# Fitting an antibody to a phage tail assembly protein

How can one binding surface suit both greasy and acidic side chains? This site on a phage tail assembly protein mixes helical leucines and valines, which favor burial, with aspartates, which need water or polar partners. The binder is an antibody Fv.

Target sequence: MNPMQPDPAANDSQADASAAAAIAAPDHDDPATHTLDTPLVRGNQTITSITLRKPKSGELRGVSLSDLVSLDVVALSKVLPRISSPMLTEADVAAIDPADLVQLGGIFAGFLMPKAVKSRLASQTA

Starting design: VH: EVQLVESGGGLVQPGGSLRLSCAASGFTFLIAPMSWVRQAPGKGPEWVANITFILGMKHYVDSVKGRFTISRDNAKNSLYLQMNSLRAEDTAVYYCARPQPFYKDLAYWGQGTLVTVSS VL: DIQMTQSPSSLSASVGDRVTVTCRASEFIDYRVNWYQQKPGKAPKVLIYAANNLQSGVPSRFSGSGSGTDFTLTISSLQPEDFATYYCQQDYDFPWTFGQGTKLEIK

Modelled complex:
């Protein structure tokens, strides 16, 4: 059974452009915060933003690198909880609005890309 | 809308080379991995190669390893397949394809470009 | 390599019939199967992704089920435009592989 069903973004060119900009951000290794378009409610807490930090190599354990670099939803559900503040669960990641998940995926991708590659992307405006 | 347009197909003799290009446009998921898929006449599709945007990781079907090279130029939104040492069994329509966000299914396909390898 | 075996290879059915196509993987692939429709002269078009998710714009008469090694594509009420060849495909492990196809003919 596949647990997660973010709707594929079929003509969301603005979300792609925003994700590309997040990847190209100048503070490559610094934690980055995304303000959620759709706040995440859990218990008596409402999460309005999520900060991701650069993962340590051990925090990628148990998830295929091929899946991570493809931004596979199951792979993201396993890794984002390990690097997020506030700390997310796998269920929380599954509940994130797809447009917000694209932004978080872009931040994560930026942590994995070599500095030279990010610099070339930054010079390429969307 | 995402558009994928292949070019570079044609007739070539066995042992020859061709370079296929795929021009991508639309910003629906620029950071997605991309694939080449081929379909020989009267046969089903065969996945040939994949390259990720992140880290540029490459994978190939065994029958083309050492002969084909996938590459991408992210500044030009282009995908390439360099095909060397071509064989008759490489004759096919070649498609570039990419997934929808968060999944690996091939949701977007080009129109295809025909490669014919014959004497 | 993971082999994907479809059955039947071809079938004929009437408009309004319920049609099923099965796909078996040679090893465990969890839910990582996709179903494609291909009409002559056209590229394949995804119908179902990740075993049971309906692609946007695909009619609700199409559905997918299964996990592990056995998967099914169902068309609940066959329409004339459903004449095509159907392929399953796994994306669990490289090389990604397609089934040999099921040709559906409308009586």
């Amino acid at each position: 059974m596949n647990p997660m069903q973010p709707d594929p973004a079929a003509n969301d060119s603005q979300a792609d452009a925003s994700a590309a900009a997040a990847i190209a951000a100048p503070d490559h290794d610094d934690p980055a915060t995304h303000t959620l378009d759709t706040p995440l409610v859990r218990g008596n807490q409402t999460i309005t933003s999520i900060t991701l930090r650069k993962p340590k190599s051990g925090e990628l354990r148990g998830v295929s690198l091929s899946d991570l670099v493809s931004l596979d939803v199951v792979a993201l559900s396993k890794v984002l909880p390990r690097i997020s503040s506030p700390m997310l669960t796998e269920a929380d990641v599954a509940a994130i609005d797809p447009a917000d998940l694209v932004q978080l995926g872009g931040i994560f991708a930026g942590f994995l890309m070599p500095k030279a590659v990010k610099s070339r992307l930054a010079s390429q405006t969307a | 809308e995402v558009q994928l347009v292949e070019s570079g197909g044609g007739l070539v003799q066995p042992g020859g080379s061709l370079r296929l290009s795929c021009a991508a446009s639309g910003f629906t998921f620029l950071i997605a991995p991309m694939s080449w898929v081929r379909q020989a006449p009267g046969k089903g599709p065969e996945w040939v190669a994949n390259i990720t945007f992140i880290l540029g990781m490459k994978h190939y079907v065994d029958s083309v390893k050492g002969r084909f090279t996938i590459s991408r130029d992210n500044a030009k939104n282009s995908l390439y397949l360099q095909m060397n040492s071509l064989r008759a069994e490489d004759t096919a329509v070649y498609y570039c394809a990419r997934p929808q966000p968060f999944y690996k299914d091939l949701a977007y396909w080009g129109q295809g470009t025909l490669v014919t390898v014959s004497s | 390599d993971i082999q994907m075996t479809q059955s039947p290879s071809s079938l004929s059915a009437s408009v309004g019939d319920r049609v099923t196509v099965t796909c078996r993987a040679s090893e465990f692939i969890d839910y990582r199967v996709n179903w494609y429709q291909q009409k002559p002269g056209k590229a394949p078009k995804v119908l179902i992704y990740a075993a049971n998710n309906l692609q946007s714009g695909v009619p609700s008469r199409f559905s997918g089920s299964g996990s592990g090694t056995d998967f099914t594509l169902t068309i609940s009420s066959l329409q004339p435009e459903d004449f095509a060849t159907y392929y399953c495909q796994q994306d669990y492990d490289f090389p990604w592989t397609f089934g040999q196809g099921t040709k559906l003919e409308i009586k």

All structures and outcomes here are computed predictions, and none comes from an assay. H: and L: mark the antibody's heavy and light chains, each numbered sequentially; unprefixed residues belong to the target.

## Round 1: H:p.Tyr103Phe + L:p.Tyr31His

Q: H:Tyr103 rests against Pro6 and Val73, and L:Tyr31 against Asn2, Pro3 and Val74. What happens when both become other rings?

A: The prediction is essentially unchanged, so the starting design stays. H:Phe103 keeps the same partners, suggesting that the hydroxyl is dispensable here. L:His31 trades its packing for a hydrogen bond to the Met1 backbone.

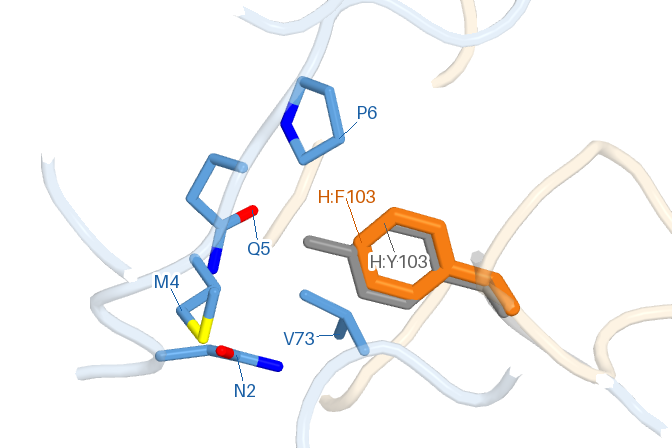
H:p.Tyr103Phe near Pro6 and Val73, with the old side chain gray, the new one orange and target residues blue. The close-ups each come from a single predicted structure, whose polar contacts are dashed; the text counts only contacts that most of the models share.

## Round 2: H:p.Thr28Ile + H:p.Pro101Met

Q: H:Thr28 skims Asn11, Asp12, Ser13 and Asp16, while H:Pro101 grazes Pro8. How do larger nonpolar side chains fare?

A: The variant outperforms the start in silico, and both mutations are kept. H:Ile28 only brushes Gln124, but H:Met101 packs against Ala15 and Asp16 and makes a backbone hydrogen bond to Asp12. Methionine's reach, and the backbone NH that proline lacks, may help, although neither mutation is tested alone.

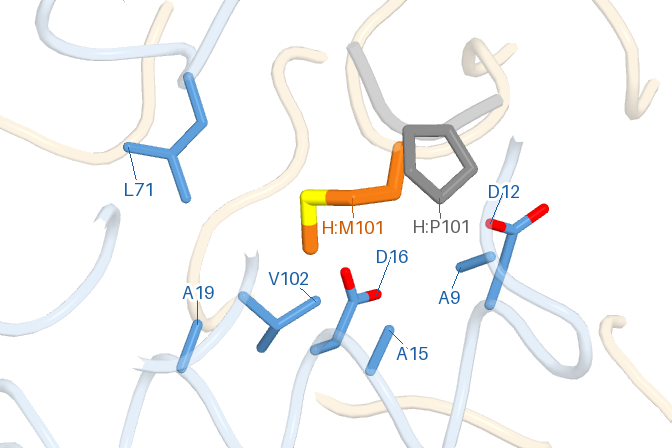
H:p.Pro101Met with Asp12, Ala15 and Asp16.

## Round 3: H:p.Ile28Ser + H:p.Arg98Asn

Q: H:Ile28 hardly reaches Gln124, and H:Arg98 forms a salt bridge with Asp16. What do smaller, neutral polar residues do?

A: The pair comes out far behind the best design so far and is dropped. No reliable pose emerges, so new contacts cannot be read. Asparagine cannot balance Asp16's charge, a plausible cost, though serine may contribute.

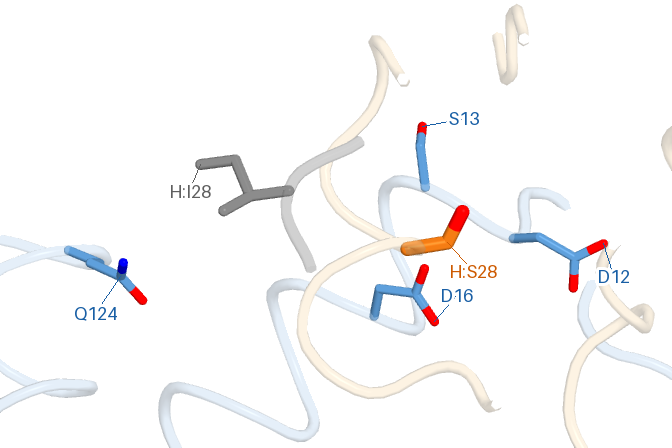
H:p.Ile28Ser laid onto the earlier design's pose, with Asp16 and Gln124.

## Round 4: H:p.Thr52Trp + H:p.Tyr103Gln

Q: H:Thr52 touches Val69. H:Tyr103 now hydrogen-bonds to Gln5 and the Pro6 backbone and lies against Pro8 and Val73. What follows from adding one ring and removing another?

A: This variant underperforms badly in silico and is discarded. Its placement is too uncertain to interpret. Tryptophan may crowd Val69, and glutamine may miss the ring's packing.

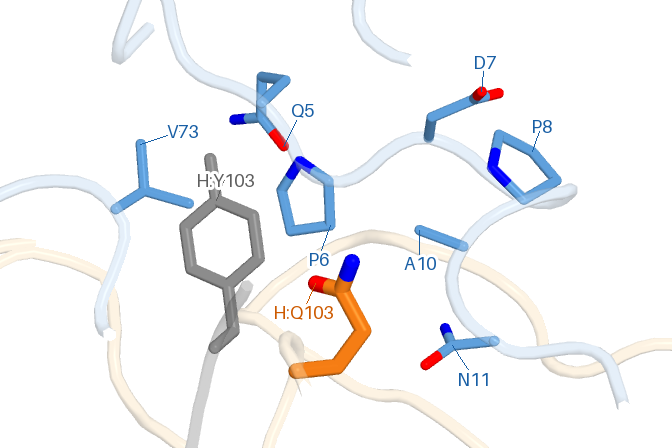
H:p.Tyr103Gln with Gln5, Pro6, Pro8 and Val73.

## Round 5: H:p.Pro33Asn + L:p.Phe94Lys

Q: H:Pro33 is in faint contact with Ser70, as is L:Phe94 with Ser66. How do polar replacements compare?

A: They come out ahead in the prediction, and both carry forward. H:Asn33 packs against Ser70 and hydrogen-bonds to its backbone, while L:Lys94 hydrogen-bonds to Ser66. Giving these serines polar partners probably helps, even though H:Met101 loses its bond to Asp12.

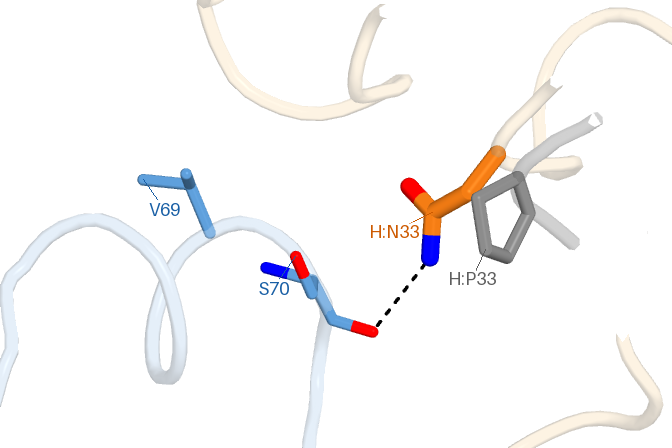
H:p.Pro33Asn beside Val69 and Ser70.

## Round 6: H:p.Gln100Lys + L:p.Val33Leu

Q: Neither H:Gln100 nor L:Val33 touches the target consistently. What does replacing them do?

A: In silico, the variant outperforms its parent and becomes the best design so far. The new residues make no lasting contact either, so contacts do not explain the gain. Added positive charge near an acidic target, or altered loop support, is only a guess.

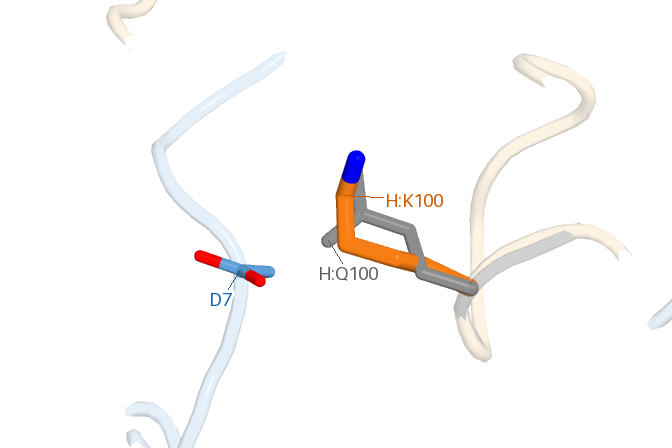
H:p.Gln100Lys with Asp7.

## Round 7: H:p.Ile31Tyr + H:p.Met57Leu

Q: H:Ile31 nestles against Asp16, Ala20 and Leu121, and H:Met57 covers Leu65, Ser66 and Val69. How does the site take these new shapes?

A: The prediction puts them far behind, and neither is kept. H:Tyr31 meets Asp16, Ala19 and Ile23, leaving Ala20 and Leu121, and H:Leu57 loses Ser66. Neighboring H:Leu30 also lets go of Val117 and Arg120, so the bulky ring may disturb its loop's fit.

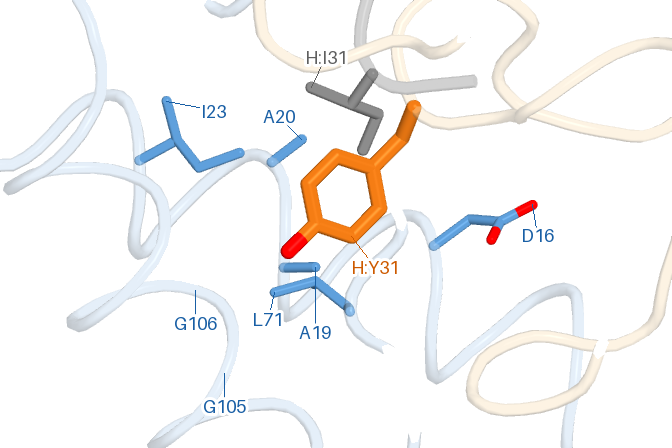
H:p.Ile31Tyr with Asp16, Ala19, Ala20 and Ile23.

## Round 8: H:p.Leu30Ser + H:p.Phe102Ile

Q: H:Leu30 lies on Val117, Arg120 and Leu121. H:Phe102 sits among Leu71, Val73, Leu76, Leu101 and Val102, with a backbone-to-backbone hydrogen bond to Val73. What if both shrink?

A: The variant underperforms in silico and is set aside. The pose shifts, and H:Ser30 finds no stable partner. H:Ile102 stays in the pocket and reaches Gly105, but loses both packing and hydrogen bonding with Val73. Less nonpolar burial at either position could be responsible.

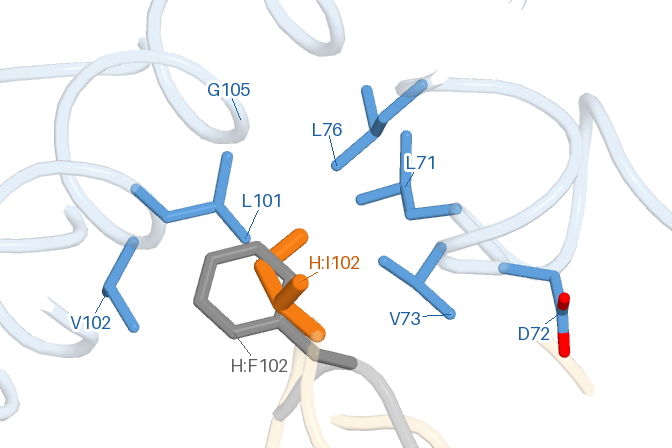
H:p.Phe102Ile among Leu71, Val73, Leu76, Leu101 and Val102.

## Round 9: H:p.Ile28Gln + L:p.Tyr31Met

Q: H:Ile28 now leans on Asp16, and L:Tyr31 lies along Met1, Asn2 and Pro3. How do flexible side chains compare?

A: They come out behind in the prediction and are not adopted. H:Gln28 keeps Asp16 and adds Ala20, whereas L:Met31 merely grazes Asn2. Losing a flat ring against the target's N-terminus looks the likelier cost.

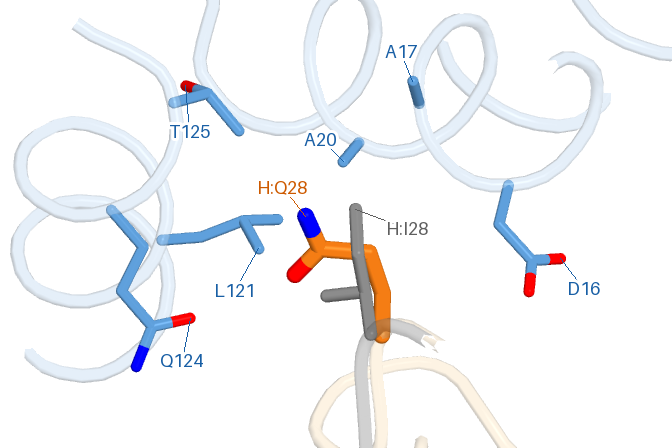
H:p.Ile28Gln with Asp16 and Ala20.

## Round 10: H:p.Asn33Ile + H:p.Thr52Tyr

Q: H:Asn33 hydrogen-bonds to the Ser70 backbone, and H:Thr52 rests on Val69. What does more hydrophobic bulk do here?

A: It underperforms by a wide margin in silico, leaving the round 6 design in place. H:Ile33 still touches Ser70, but its side chain cannot hydrogen-bond. H:Tyr52 spans Ser66 and Val69, while H:Phe53 loses Leu71. As in round 4, a large ring at this position may distort the fit.

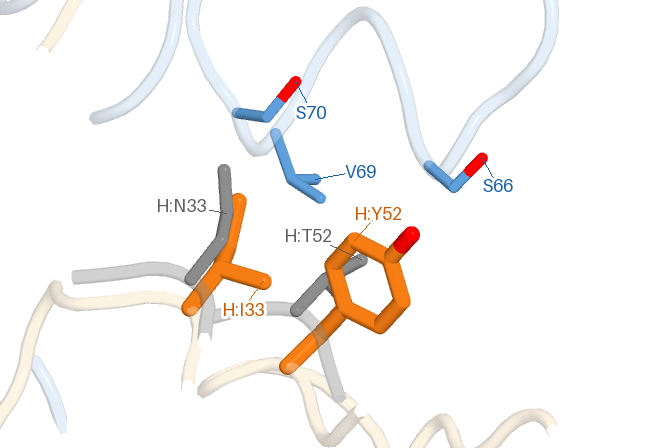
H:p.Thr52Tyr + H:p.Asn33Ile with Ser66, Val69 and Ser70.

## Round 11: H:p.Ile31Ser + H:p.Tyr108Asp

Q: H:Ile31 contacts Asp16, Ala20 and Leu121, while H:Tyr108 packs against Asp12 and hydrogen-bonds to it. What comes of a serine and an aspartate?

A: The pair falls far behind in the prediction and is rejected. In a shifted pose, H:Ser31 retains only Leu121, and H:Asp108 makes no dependable contact. Serine probably underfills the space, and Asp12 may repel the new carboxylate.

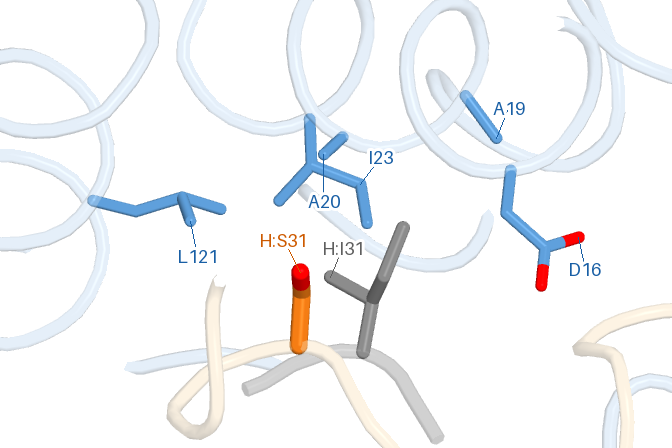
H:p.Ile31Ser with Asp16, Ala20 and Leu121.

## Round 12: H:p.His59Leu + H:p.Lys104Asp

Q: H:His59 brushes Ser66, and H:Lys104 forms salt bridges with Asp67 and Asp72. How do a nonpolar swap and a charge reversal fare?

A: Together they heavily underperform in silico, and both are dropped. H:Leu59 remains marginal, but H:Asp104 puts negative charge beside Asp72, and H:Phe102 loses packing with Val73 and Leu101. Repulsion replacing attraction is the likeliest explanation.

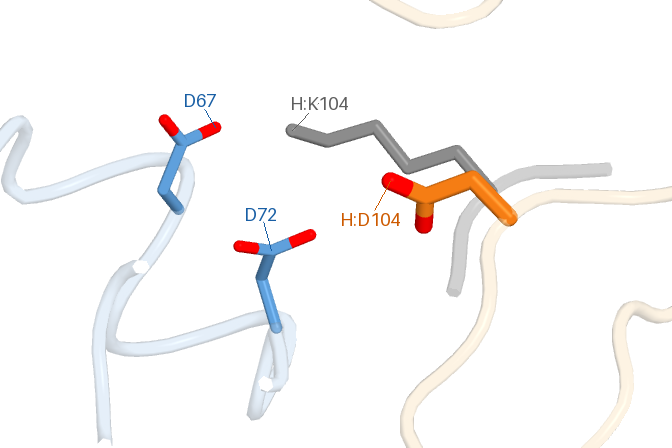
H:p.Lys104Asp with Asp67 and Asp72.

## Round 13: H:p.Gly26Arg + H:p.Phe53Pro

Q: H:Gly26 just reaches Ser13, while H:Phe53 presses on Leu71, Ala109 and Met113. What happens with arginine and proline?

A: The design comes out far behind in the prediction and goes no further. H:Arg26 still only skims Ser13. H:Pro53 touches Ser70 instead of the hydrophobic patch, and H:Ile54 loses Leu112. Proline probably leaves that patch uncovered and may bend the loop.

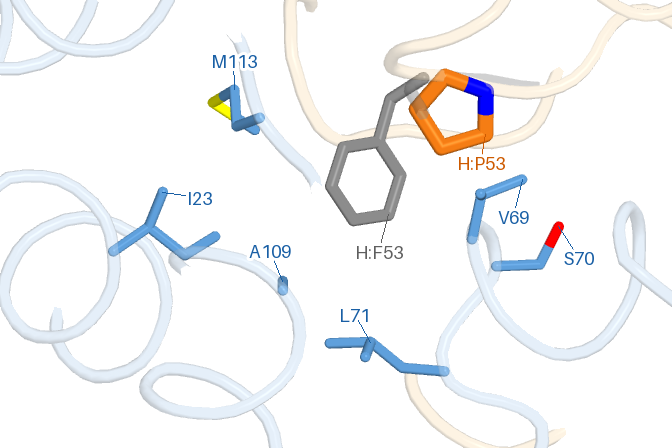
H:p.Phe53Pro with Ser70, Leu71, Ala109 and Met113.

## Round 14: H:p.Leu55Met + H:p.Tyr103Gln

Q: H:Leu55 touches Val69. H:Tyr103 now packs against Met4 and Val73 and hydrogen-bonds to the Gln5 backbone. How does glutamine do alongside this other mutation?

A: The variant underperforms the best design so far in silico and is not retained. H:Met55 keeps Val69, but H:Gln103 only grazes Pro8, and H:Phe102 slips off Val73 and Leu101. Since phenylalanine is tolerated in round 1, the ring seems to matter, perhaps by bracing its neighbor.

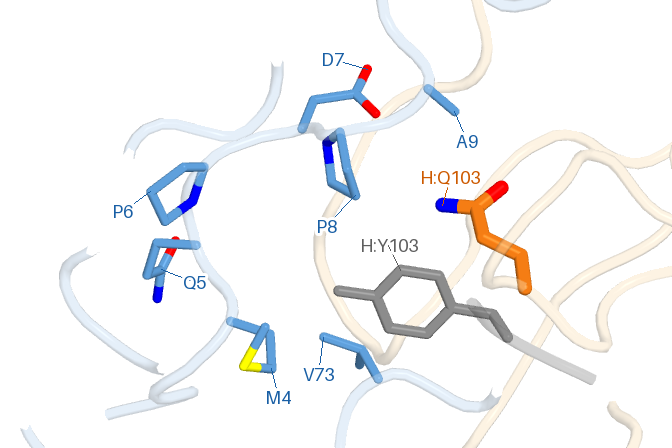
H:p.Tyr103Gln with Met4, Gln5, Pro8 and Val73.

## Round 15: H:p.Ile28Val + L:p.Tyr31Ile

Q: H:Ile28 touches Asp16, and L:Tyr31 covers Met1, Asn2 and Pro3. What do smaller, branched side chains do?

A: The prediction places them behind, so neither stays. H:Val28 preserves its contact, while L:Ile31 scarcely meets Asn2. With histidine tolerated and methionine also in a losing pair, this light-chain position appears to prefer a ring.

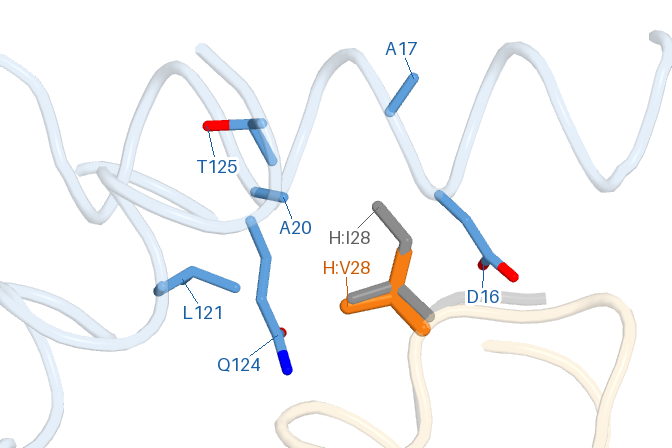
H:p.Ile28Val with Asp16 and Ala20.

## What this target wants

The best design overall comes from round 6 and far outperforms the start in silico, although its modelled interface is only moderately certain. It carries H:p.Thr28Ile + H:p.Pro33Asn + H:p.Gln100Lys + H:p.Pro101Met + L:p.Val33Leu + L:p.Phe94Lys.

Final design: VH: EVQLVESGGGLVQPGGSLRLSCAASGFIFLIANMSWVRQAPGKGPEWVANITFILGMKHYVDSVKGRFTISRDNAKNSLYLQMNSLRAEDTAVYYCARPKMFYKDLAYWGQGTLVTVSS VL: DIQMTQSPSSLSASVGDRVTVTCRASEFIDYRLNWYQQKPGKAPKVLIYAANNLQSGVPSRFSGSGSGTDFTLTISSLQPEDFATYYCQQDYDKPWTFGQGTKLEIK

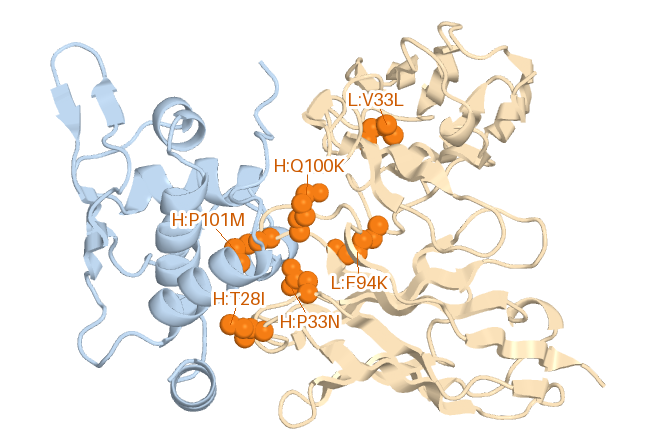
The whole final complex, with the target pale blue, the binder pale orange and side chains that differ from the start as orange spheres.

Because mutations come in pairs, each positional preference is an inference. The predictions favor a hydrophobic center: H:Phe102 in the pocket around Leu76 and Leu101, H:Phe53 and H:Ile54 over Ala109 and Met113, and medium-sized aliphatic residues at H:30 and H:31 against Leu121. H:Met101 adds packing on Ala19 and Val102, and rings at H:103 and L:31 suit the target's N-terminal stretch.

Around that center, they favor positive charge facing the aspartates, with H:Arg98 at Asp16 and H:Lys104 at Asp67 and Asp72. Hydrogen-bonding side chains suit the polar edges: H:Asn33 at Ser70, L:Lys94 at Ser66 and H:Tyr108 at Asp12.

They disfavor acids at H:104 and H:108, large rings at H:31 and H:52, proline at H:53, and side chains too small to cover the hydrophobic patches.